# Mutations in a nanobody designed against bacterial arsenate reductase

Target, bacterial arsenate reductase: MPLTVTLYHNNRCSKSRAALSLLQVRGVKTKVVDYLHSPPSFDELQSIFEKLGAESPRVMMRVKDDLYCELGLDNPDLSNDDLLRAVAEHPKLLERPIVVSGDKAAIGRPLENIEALL

Starting nanobody (the binder), numbered sequentially along the chain: QVQLQESGGGLVQAGGSLRLSCAASGRTISDFDMGWFRKAPGKEREFVAAISAEGGSTYYADSVKGRFAFSRDNAKNTVYLQMNSLKPEDTAVYYCVAAPVRSDSDGIIEPKHYWGQGTQVTVSS

The two are predicted to dock like this:
Amino acid sequence: MPLTVTLYHNNRCSKSRAALSLLQVRGVKTKVVDYLHSPPSFDELQSIFEKLGAESPRVMMRVKDDLYCELGLDNPDLSNDDLLRAVAEHPKLLERPIVVSGDKAAIGRPLENIEALL
Amino acid sequence: QVQLQESGGGLVQAGGSLRLSCAASGRTISDFDMGWFRKAPGKEREFVAAISAEGGSTYYADSVKGRFAFSRDNAKNTVYLQMNSLKPEDTAVYYCVAAPVRSDSDGIIEPKHYWGQGTQVTVSS
């Protein structure tokens, strides 16, 4: 049975395009989510965070983006839920590419992280 | 439909180099992500390298990283795999693959592959 993965994708991002290309060349059935135009909900972002297994949602955020700074998201007193709600309200803050495969997820920075899920 | 024809395989001593070519006809390779796979006797077909249609971003299997270089020449409708520092374990039939670029931003993409017939690479000790 072929495994379908979900790719959170921005076609204007070179690393996101590289992730899609890898999945297509590897023959992986892929659900592509254009997260800027079909923004993930808070519950979806929480699910991604859990599957990444990271200590902070900041791993799935574009922490060098001007909006991140403008919203004060570097404040260490913010909870995980505060950070995930910020991404839900401001989808451009989501780091990309992200691949979800079953109970696991990976951020394709570097792209080798996606290979490990395949 | 796109048709792919590989060339440039052969017999080479360990440490040597070969350059594989994959010429496309019927459609322009600019519409495709391109890849190389290899099949050795008694082993499953194995991913070698991919190159994106836009921007030419490459990705390599760990076993070939640093030794192989994948490039595309859209004007000649051809992609190349430069193989350096060849080892006996690189011995295989090498296959070129084309995967159509999909422009949709939402939805499930079923992979679609167009394969060449393969070219034999044999690396002797």
């Amino acid at each position: 049975m072929p495994l379908t993965v979900t790719l959170y994708h921005n076609n204007r991002c070179s690393k996101s395009r590289a992730a899609l290309s890898l999945l297509q060349v590897r023959g992986v059935k892929t659900k592509v989510v254009d997260y800027l135009h079909s923004p993930p909900s808070f519950d979806e972002l929480q699910s991604i965070f859990e599957k990444l297994g990271a200590e902070s949602p900041r791993v799935m955020m574009r922490v060098k983006d001007d909006l991140y700074c403008e919203l004060g998201l570097d404040n260490p007193d913010l909870s995980n839920d505060d950070l995930l709600r910020a991404v839900a309200e401001h989808p451009k803050l989501l780091e990309r590419p992200i691949v979800v495969s079953g109970d696991k997820a990976a951020i394709g920075r570097p792209l080798e992280n996606i290979e490990a899920l395949l | 439909q796109v048709q792919l024809q590989e060339s440039g395989g052969g017999l080479v001593q360990a440490g040597g180099s070969l350059r594989l070519s994959c010429a496309a006809s019927g459609r322009t390779i600019s519409d495709f992500d391109m890849g190389w796979f290899r099949k050795a006797p008694g082993k499953e077909r194995e991913f070698v390298a991919a190159i994106s249609a836009e921007g030419g971003s490459t990705y390599y299997a760990d076993s070939v990283k640093g030794r192989f270089a994948f490039s595309r020449d859209n004007a000649k409708n051809t992609v190349y795999l430069q193989m350096n520092s060849l080892k006996p374990e690189d011995t295989a039939v090498y296959y070129c693959v084309a995967a159509p670029v999909r422009s949709d931003s939402d939805g499930i993409i079923e992979p679609k592959h167009y394969w060449g017939q393969g070219t034999q690479v044999t690396v002797s000790s």

All structures and effects on binding described here were computed, not measured.

Candidate 1. According to the prediction, the variant with D to N at position 33 and S to T at position 103 bound the target better than the starting nanobody, the first template. In CDR1, N33 lay against target S21 as the aspartate had, but without its charge. In CDR3, S103 had made no stable contact, whereas T103 reached target V32. The added methyl group plausibly suited that nonpolar side chain, although neither mutation was tested alone. This candidate became the template.

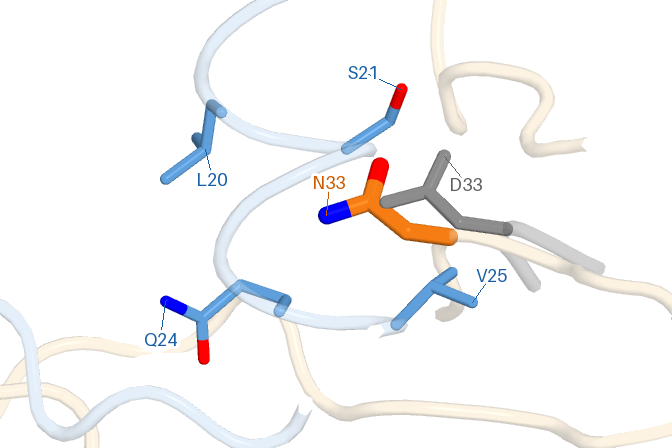
D to N at position 33 near target L20, S21, Q24 and V25, with the old side chain in gray, the new one in orange and target residues in blue. Dashes in these pictures mark polar contacts in a single prediction; only those that persist from model to model count as bonds in the text.

Candidate 2. For S to L at position 52 with D to V at position 104, the predicted call was better binding. In CDR2, S52 had touched target R17, while L52 rested on the helical residues A18 and S21. D104 had lacked a stable contact, and V104 grazed target H9, L20 and V32. Both mutations put nonpolar side chains beside largely uncharged surface, which may have helped. Binder N33 also gained a hydrogen bond to target S21 and contact with V25, and binder E54 formed a salt bridge with target R17, although framework residues F37 and F47 lost contact with target V25. Both mutations were carried into the template.

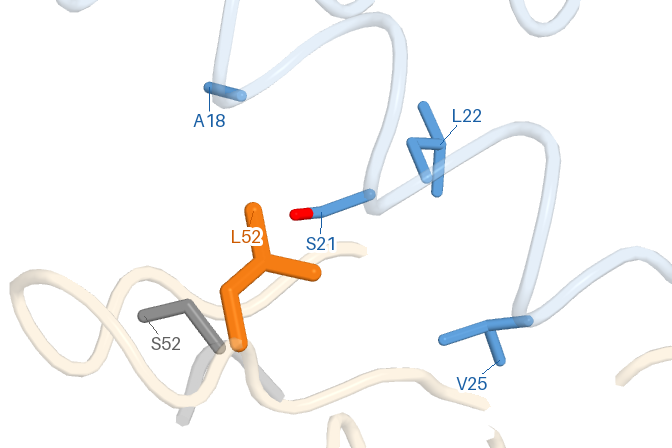
S to L at position 52 near target A18, S21, L22 and V25, with the old binder superimposed on the new pose.

Candidate 3. With N to V at position 33 and G to V at position 107 engineered into the binder, the target was predicted to find it a far looser partner. V33 still touched target S21 and V25, but its side chain could not hydrogen bond to the serine. V107 kept the glycine's backbone hydrogen bond with target V32, yet nearby binder S105 lost its own with target D34. The missing polar contact, or strain from a branched residue replacing glycine, could have been responsible. The template was retained.

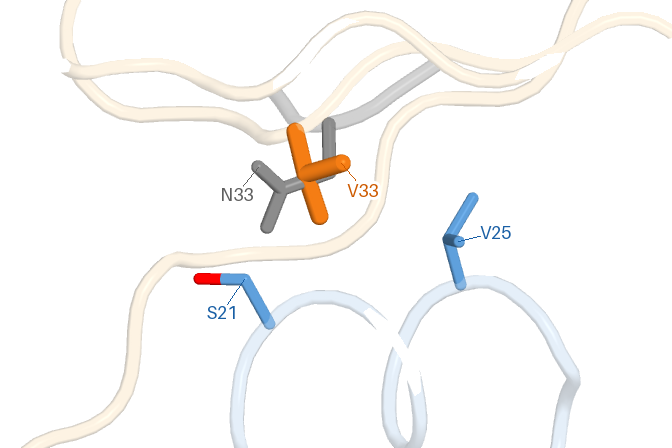
N to V at position 33, shown with target S21 and V25.

Candidate 4. A to Q at position 99 with H to T at position 113 was flagged for a predicted loss of affinity. A99 had touched target V25, and the longer Q99 reached Q24 as well. H113 had hydrogen bonded to the backbone of those same target residues, near the end of a helix, whereas T113 made no lasting contact. Threonine was probably too short to reach the backbone there. Neither mutation was kept.

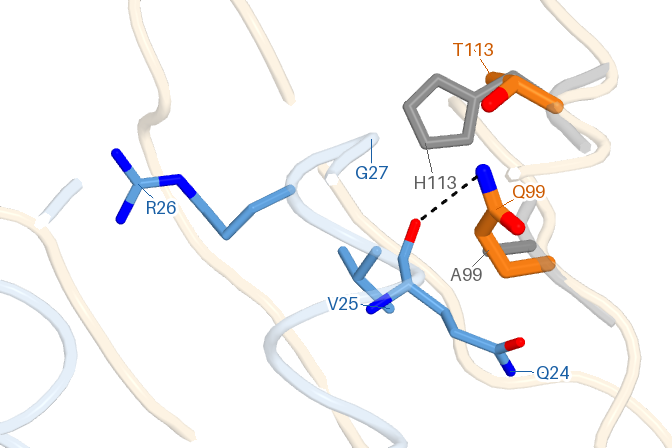
A to Q at position 99 and H to T at position 113, near target Q24, V25, R26 and G27.

Candidate 5. The variant with I to L at position 108 and I to Y at position 109 was predicted to bind better than the template. L108 lay against target K29 and K31, as the isoleucine had. Y109 preserved the backbone hydrogen bond with target T30 and the contact with V32, but gave up L20. Binder V104 now settled against that leucine and made a backbone hydrogen bond to target N11, while binder R102 gained a hydrogen bond to target Q24. The improvement may therefore have come from a reseating of CDR3, despite lost contacts with target D34 and E112. This candidate became the template.

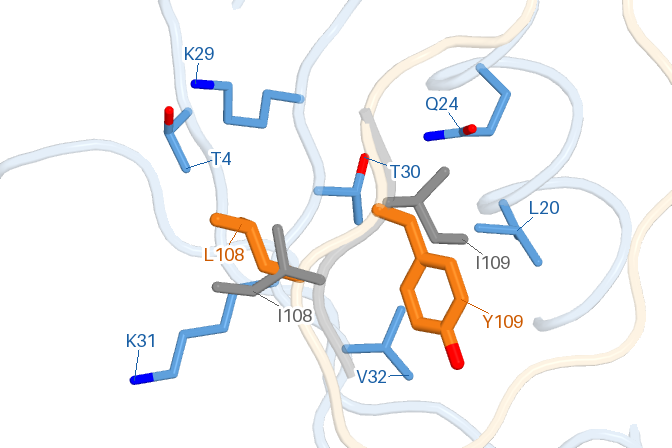
I to Y at position 109 and I to L at position 108, among target T4, L20, Q24, K29, T30, K31 and V32.

Candidate 6. For L to D at position 52 with L to D at position 108, the computed call was worse binding. D52 exchanged the leucine's contacts with target A18 and S21 for a salt bridge with R17. D108 made no stable contact, although target K29 and K31 offered opposite charges; the leucine had probably been using their nonpolar stems. The pose shifted, and the hydrogen bonds from binder N33 to target S21, R102 to Q24 and V104 to N11 were lost. The template stayed in place.

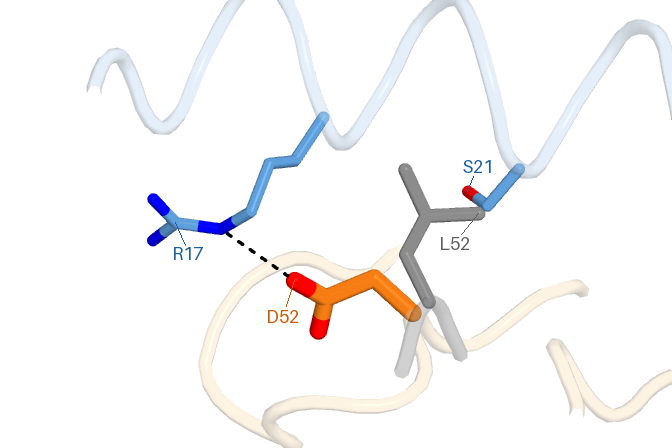
L to D at position 52 near target R17 and S21, with the old binder superimposed on the new pose.

Candidate 7. Introducing E to T at position 54 and E to D at position 110 gave the target a far looser partner in the prediction. E54 had formed a salt bridge with target R17, whereas the short, neutral T54 had no consistent contact. D110 kept both the packing and the salt bridge that the glutamate had made with target K29. Loss of the R17 pairing was thus the more visible explanation, though a cost from shortening residue 110 could not be excluded. The candidate was discarded.

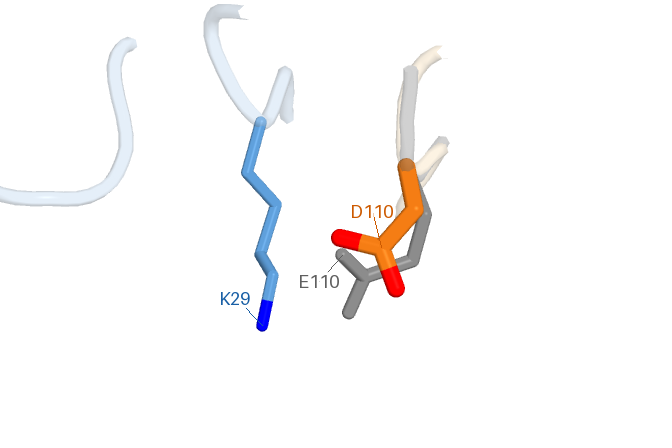
E to D at position 110, shown with target K29.

Candidate 8. N to G at position 33 with E to R at position 54 drew a flag for a large predicted affinity loss. Lacking a side chain, G33 only brushed target S21 and V25 and no longer hydrogen bonded to the serine. R54 replaced the salt bridge with a positive charge close to target R17, which was probably repulsive. Binder R102 and V104 also lost their hydrogen bonds to target Q24 and N11. The template was unchanged.

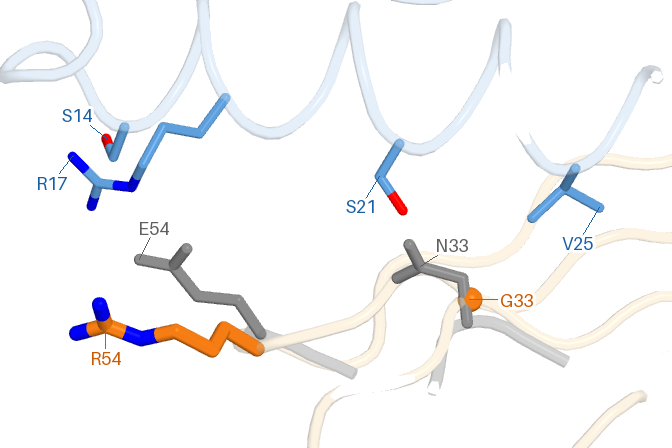
N to G at position 33 and E to R at position 54, near target S14, R17, S21 and V25.

Candidate 9. According to the prediction, the variant with N to R at position 33 and P to L at position 111 bound far worse than the template. N33 had sat against target S21 and V25, and P111 against G27, V28 and K29. The variant could not be placed reliably on the target, so its contacts could not explain the result. Arginine may have been too large, or CDR3 may have needed proline's rigidity. Neither mutation was adopted.

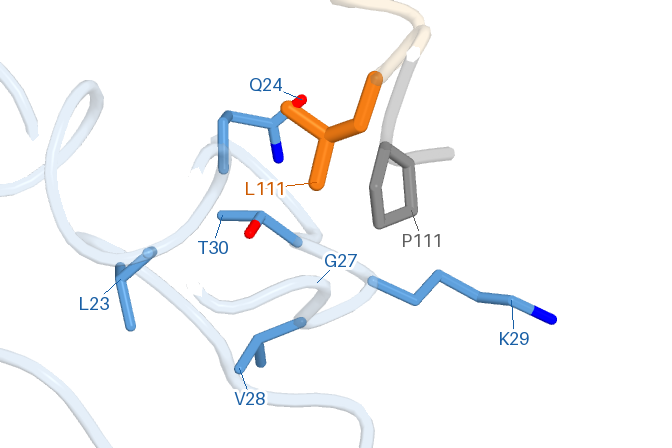
P to L at position 111 near target L23, Q24, G27, V28, K29 and T30, with the variant superimposed on the template's pose.

Candidate 10. For N to W at position 33 with L to M at position 108, the predicted call was far worse binding. W33 spread over target L20, S21, Q24 and V25, but lacked the asparagine's hydrogen bond to S21. M108 kept the contacts with target K29 and K31 and added T4. Both residues therefore touched more of the target without benefit, suggesting that a specific polar fit mattered more here than bulk. The template was kept.

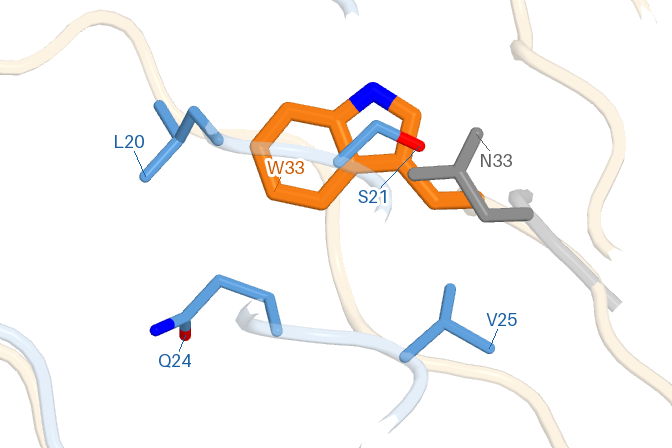
N to W at position 33, shown with target L20, S21, Q24 and V25.

Candidate 11. With A to R at position 99 and P to I at position 111 built in, the binder was expected to be a far looser partner for the target. R99 only skimmed target Q24 and V25, where the alanine had rested on V25. I111 touched target Q24 instead of the G27 to K29 stretch that the proline had covered. Binder R102 and V104 lost their hydrogen bonds to target Q24 and N11, consistent with a disturbed CDR3 conformation. The candidate was not carried forward.

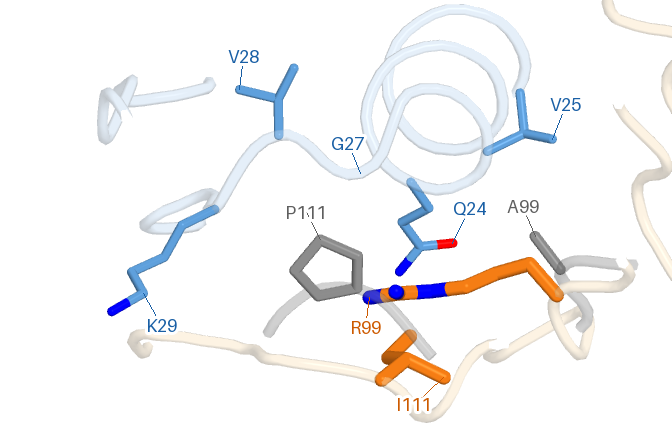
P to I at position 111 and A to R at position 99, near target Q24, V25, G27, V28 and K29.

Candidate 12. D to H at position 106 with G to I at position 107 was flagged for a large computed loss of affinity. D106 had hydrogen bonded to target S38 and the backbone of D34, whereas H106 found no stable partner. I107 touched target V32 but lacked the glycine's backbone hydrogen bond to it. The hydrogen bonds to target Q24 and N11 disappeared as well. As in candidate 3, a branched residue at position 107 may have hindered the loop's fit along the target strand. The template remained.

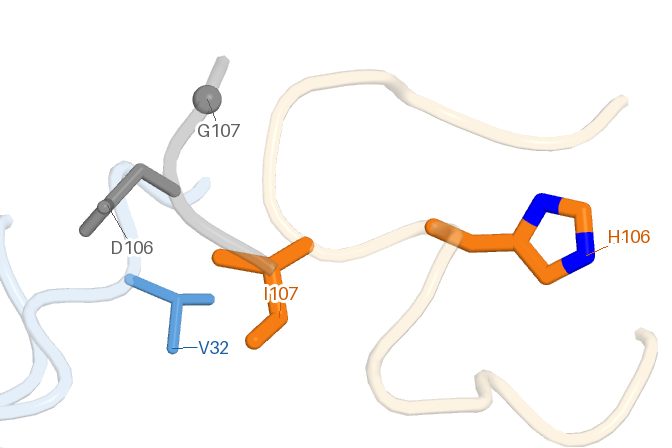
G to I at position 107 and D to H at position 106 near target V32, with the old binder superimposed on the new pose.

Candidate 13. The variant with E to R at position 54 and A to I at position 99 was predicted to bind worse than the template. R54 had no lasting contact, so the salt bridge with target R17 was again absent. I99 added target Q24 to the alanine's contact with V25, but binder R102 lost its hydrogen bond to Q24 and binder P111 lost contact with target K29. The larger residue may have crowded its CDR3 neighbors. Both mutations were dropped.

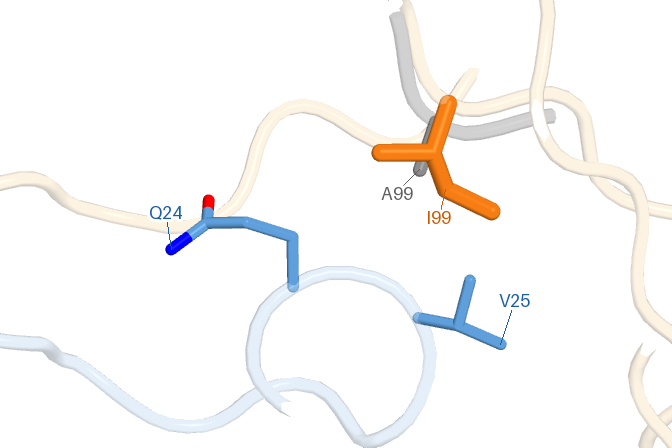
A to I at position 99, shown with target Q24 and V25.

Candidate 14. For N to S at position 33 with T to S at position 103, the modelled call was worse binding. S33 was polar but apparently too short, making only slight contact with target S21 and V25 and no hydrogen bond to S21. S103 restored the starting residue and hydrogen bonded to target N11, which the threonine had merely grazed. That new bond did not rescue the pair, and the template was retained.

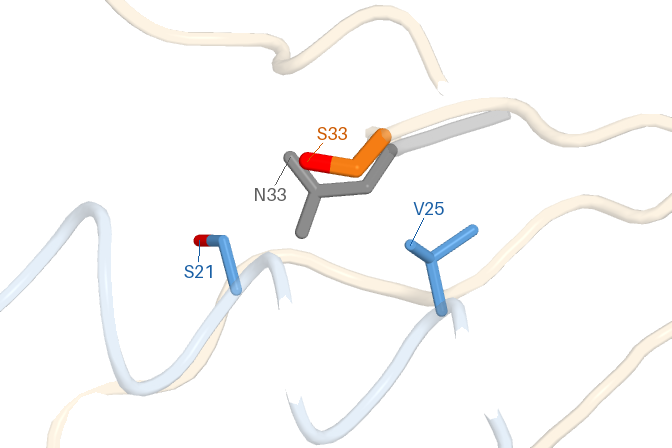
N to S at position 33, shown with target S21 and V25.

Candidate 15. Engineering in V to D at position 104 and H to L at position 113 was predicted to leave the target with a looser partner. V104 had nestled against target H9, L20 and V32, with a backbone hydrogen bond to N11. D104 lost that bond and only brushed H9, N11 and L20, as might be expected of a charge at a largely nonpolar patch. L113 could not reproduce the histidine's hydrogen bonds to the backbone of target Q24 and V25. The template was unchanged.

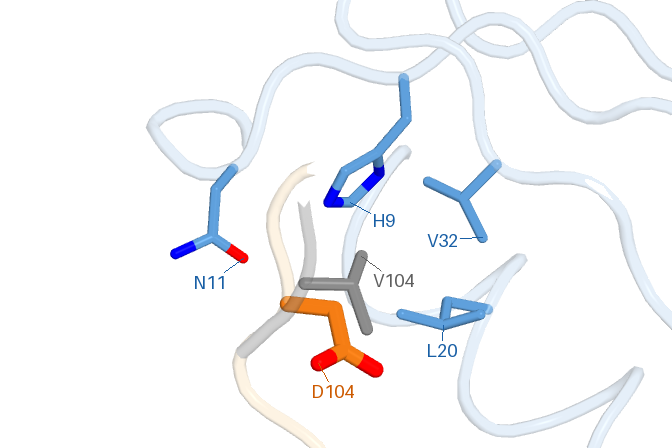
V to D at position 104, among target H9, N11, L20 and V32.

Candidate 16. R to E at position 102 with Y to S at position 109 was flagged for a predicted affinity loss. E102 bonded to target Q24 through its backbone, replacing the arginine's hydrogen bond. S109 kept the backbone pairing with target T30 and added a hydrogen bond to Q24, but lost the tyrosine's contact with V32. Binder V104 lost its hold on target N11 and L20, and binder D106 its bond to target S38, suggesting that the larger residues had supported the loop. Neither mutation was kept.

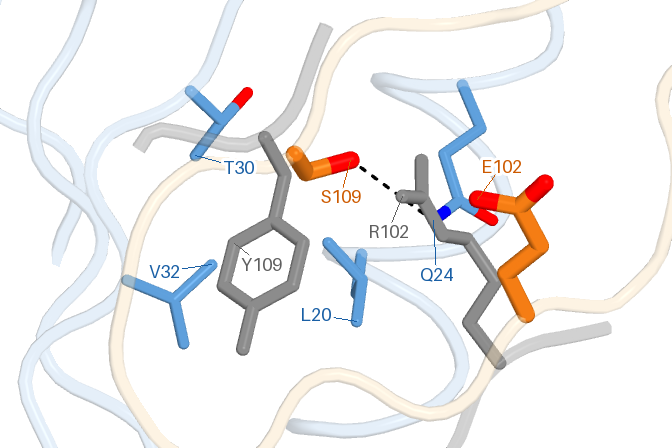
Y to S at position 109 and R to E at position 102, near target L20, Q24, T30 and V32.

The best design overall was candidate 5, which also carried the mutations of candidates 1 and 2. Its interface was modelled with confidence, and it was predicted to bind far better than the starting nanobody.

Final nanobody: QVQLQESGGGLVQAGGSLRLSCAASGRTISDFNMGWFRKAPGKEREFVAAILAEGGSTYYADSVKGRFAFSRDNAKNTVYLQMNSLKPEDTAVYYCVAAPVRTVSDGLYEPKHYWGQGTQVTVSS

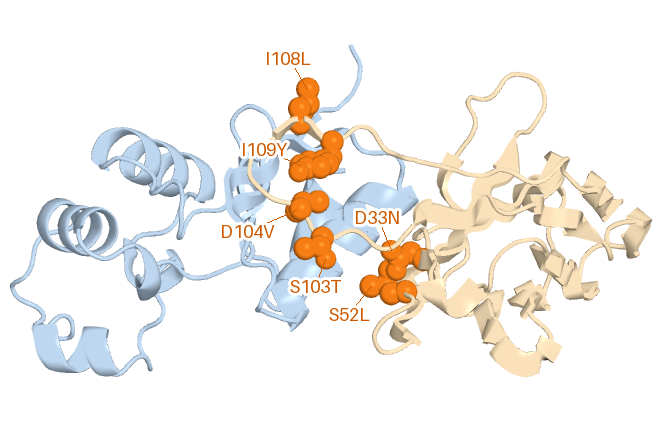
The final complex, with the target in pale blue, the binder in pale orange and the side chains that differ from the start as orange spheres.

The predictions favored a binder that gripped both the target helix running from R17 to R26 and the neighboring strand from K29 to D34. Because mutations were always paired, the preferences at single positions remained inferences. Along the helix, they favored an amide at binder position 33 to bond with target S21, leucine at 52 against A18 and S21, and glutamate at 54 opposite R17. A small alanine at 99 suited target V25, while R102 bonded to Q24 and H113 to the nearby backbone. Binder F37, F47, A50 and Y59 also touched this helix but were never varied.

Along the strand, the predictions favored backbone pairing from binder G107 and Y109 to target V32 and T30, with aspartate at 106 bonding to D34 and S38. Nonpolar side chains suited position 104, against target H9, L20 and V32, and position 108, against K29 and K31. Proline at 111 covered target G27 to K29, and glutamate at 110 paired with K29.

The changes to avoid, on these predictions, were replacing N33, removing or reversing the charge at 54, placing aspartate at 52, 104 or 108, enlarging A99 or G107, and giving up P111 or H113. Extra contacts did not by themselves improve predicted binding when they came at the expense of these hydrogen bonds and close fits.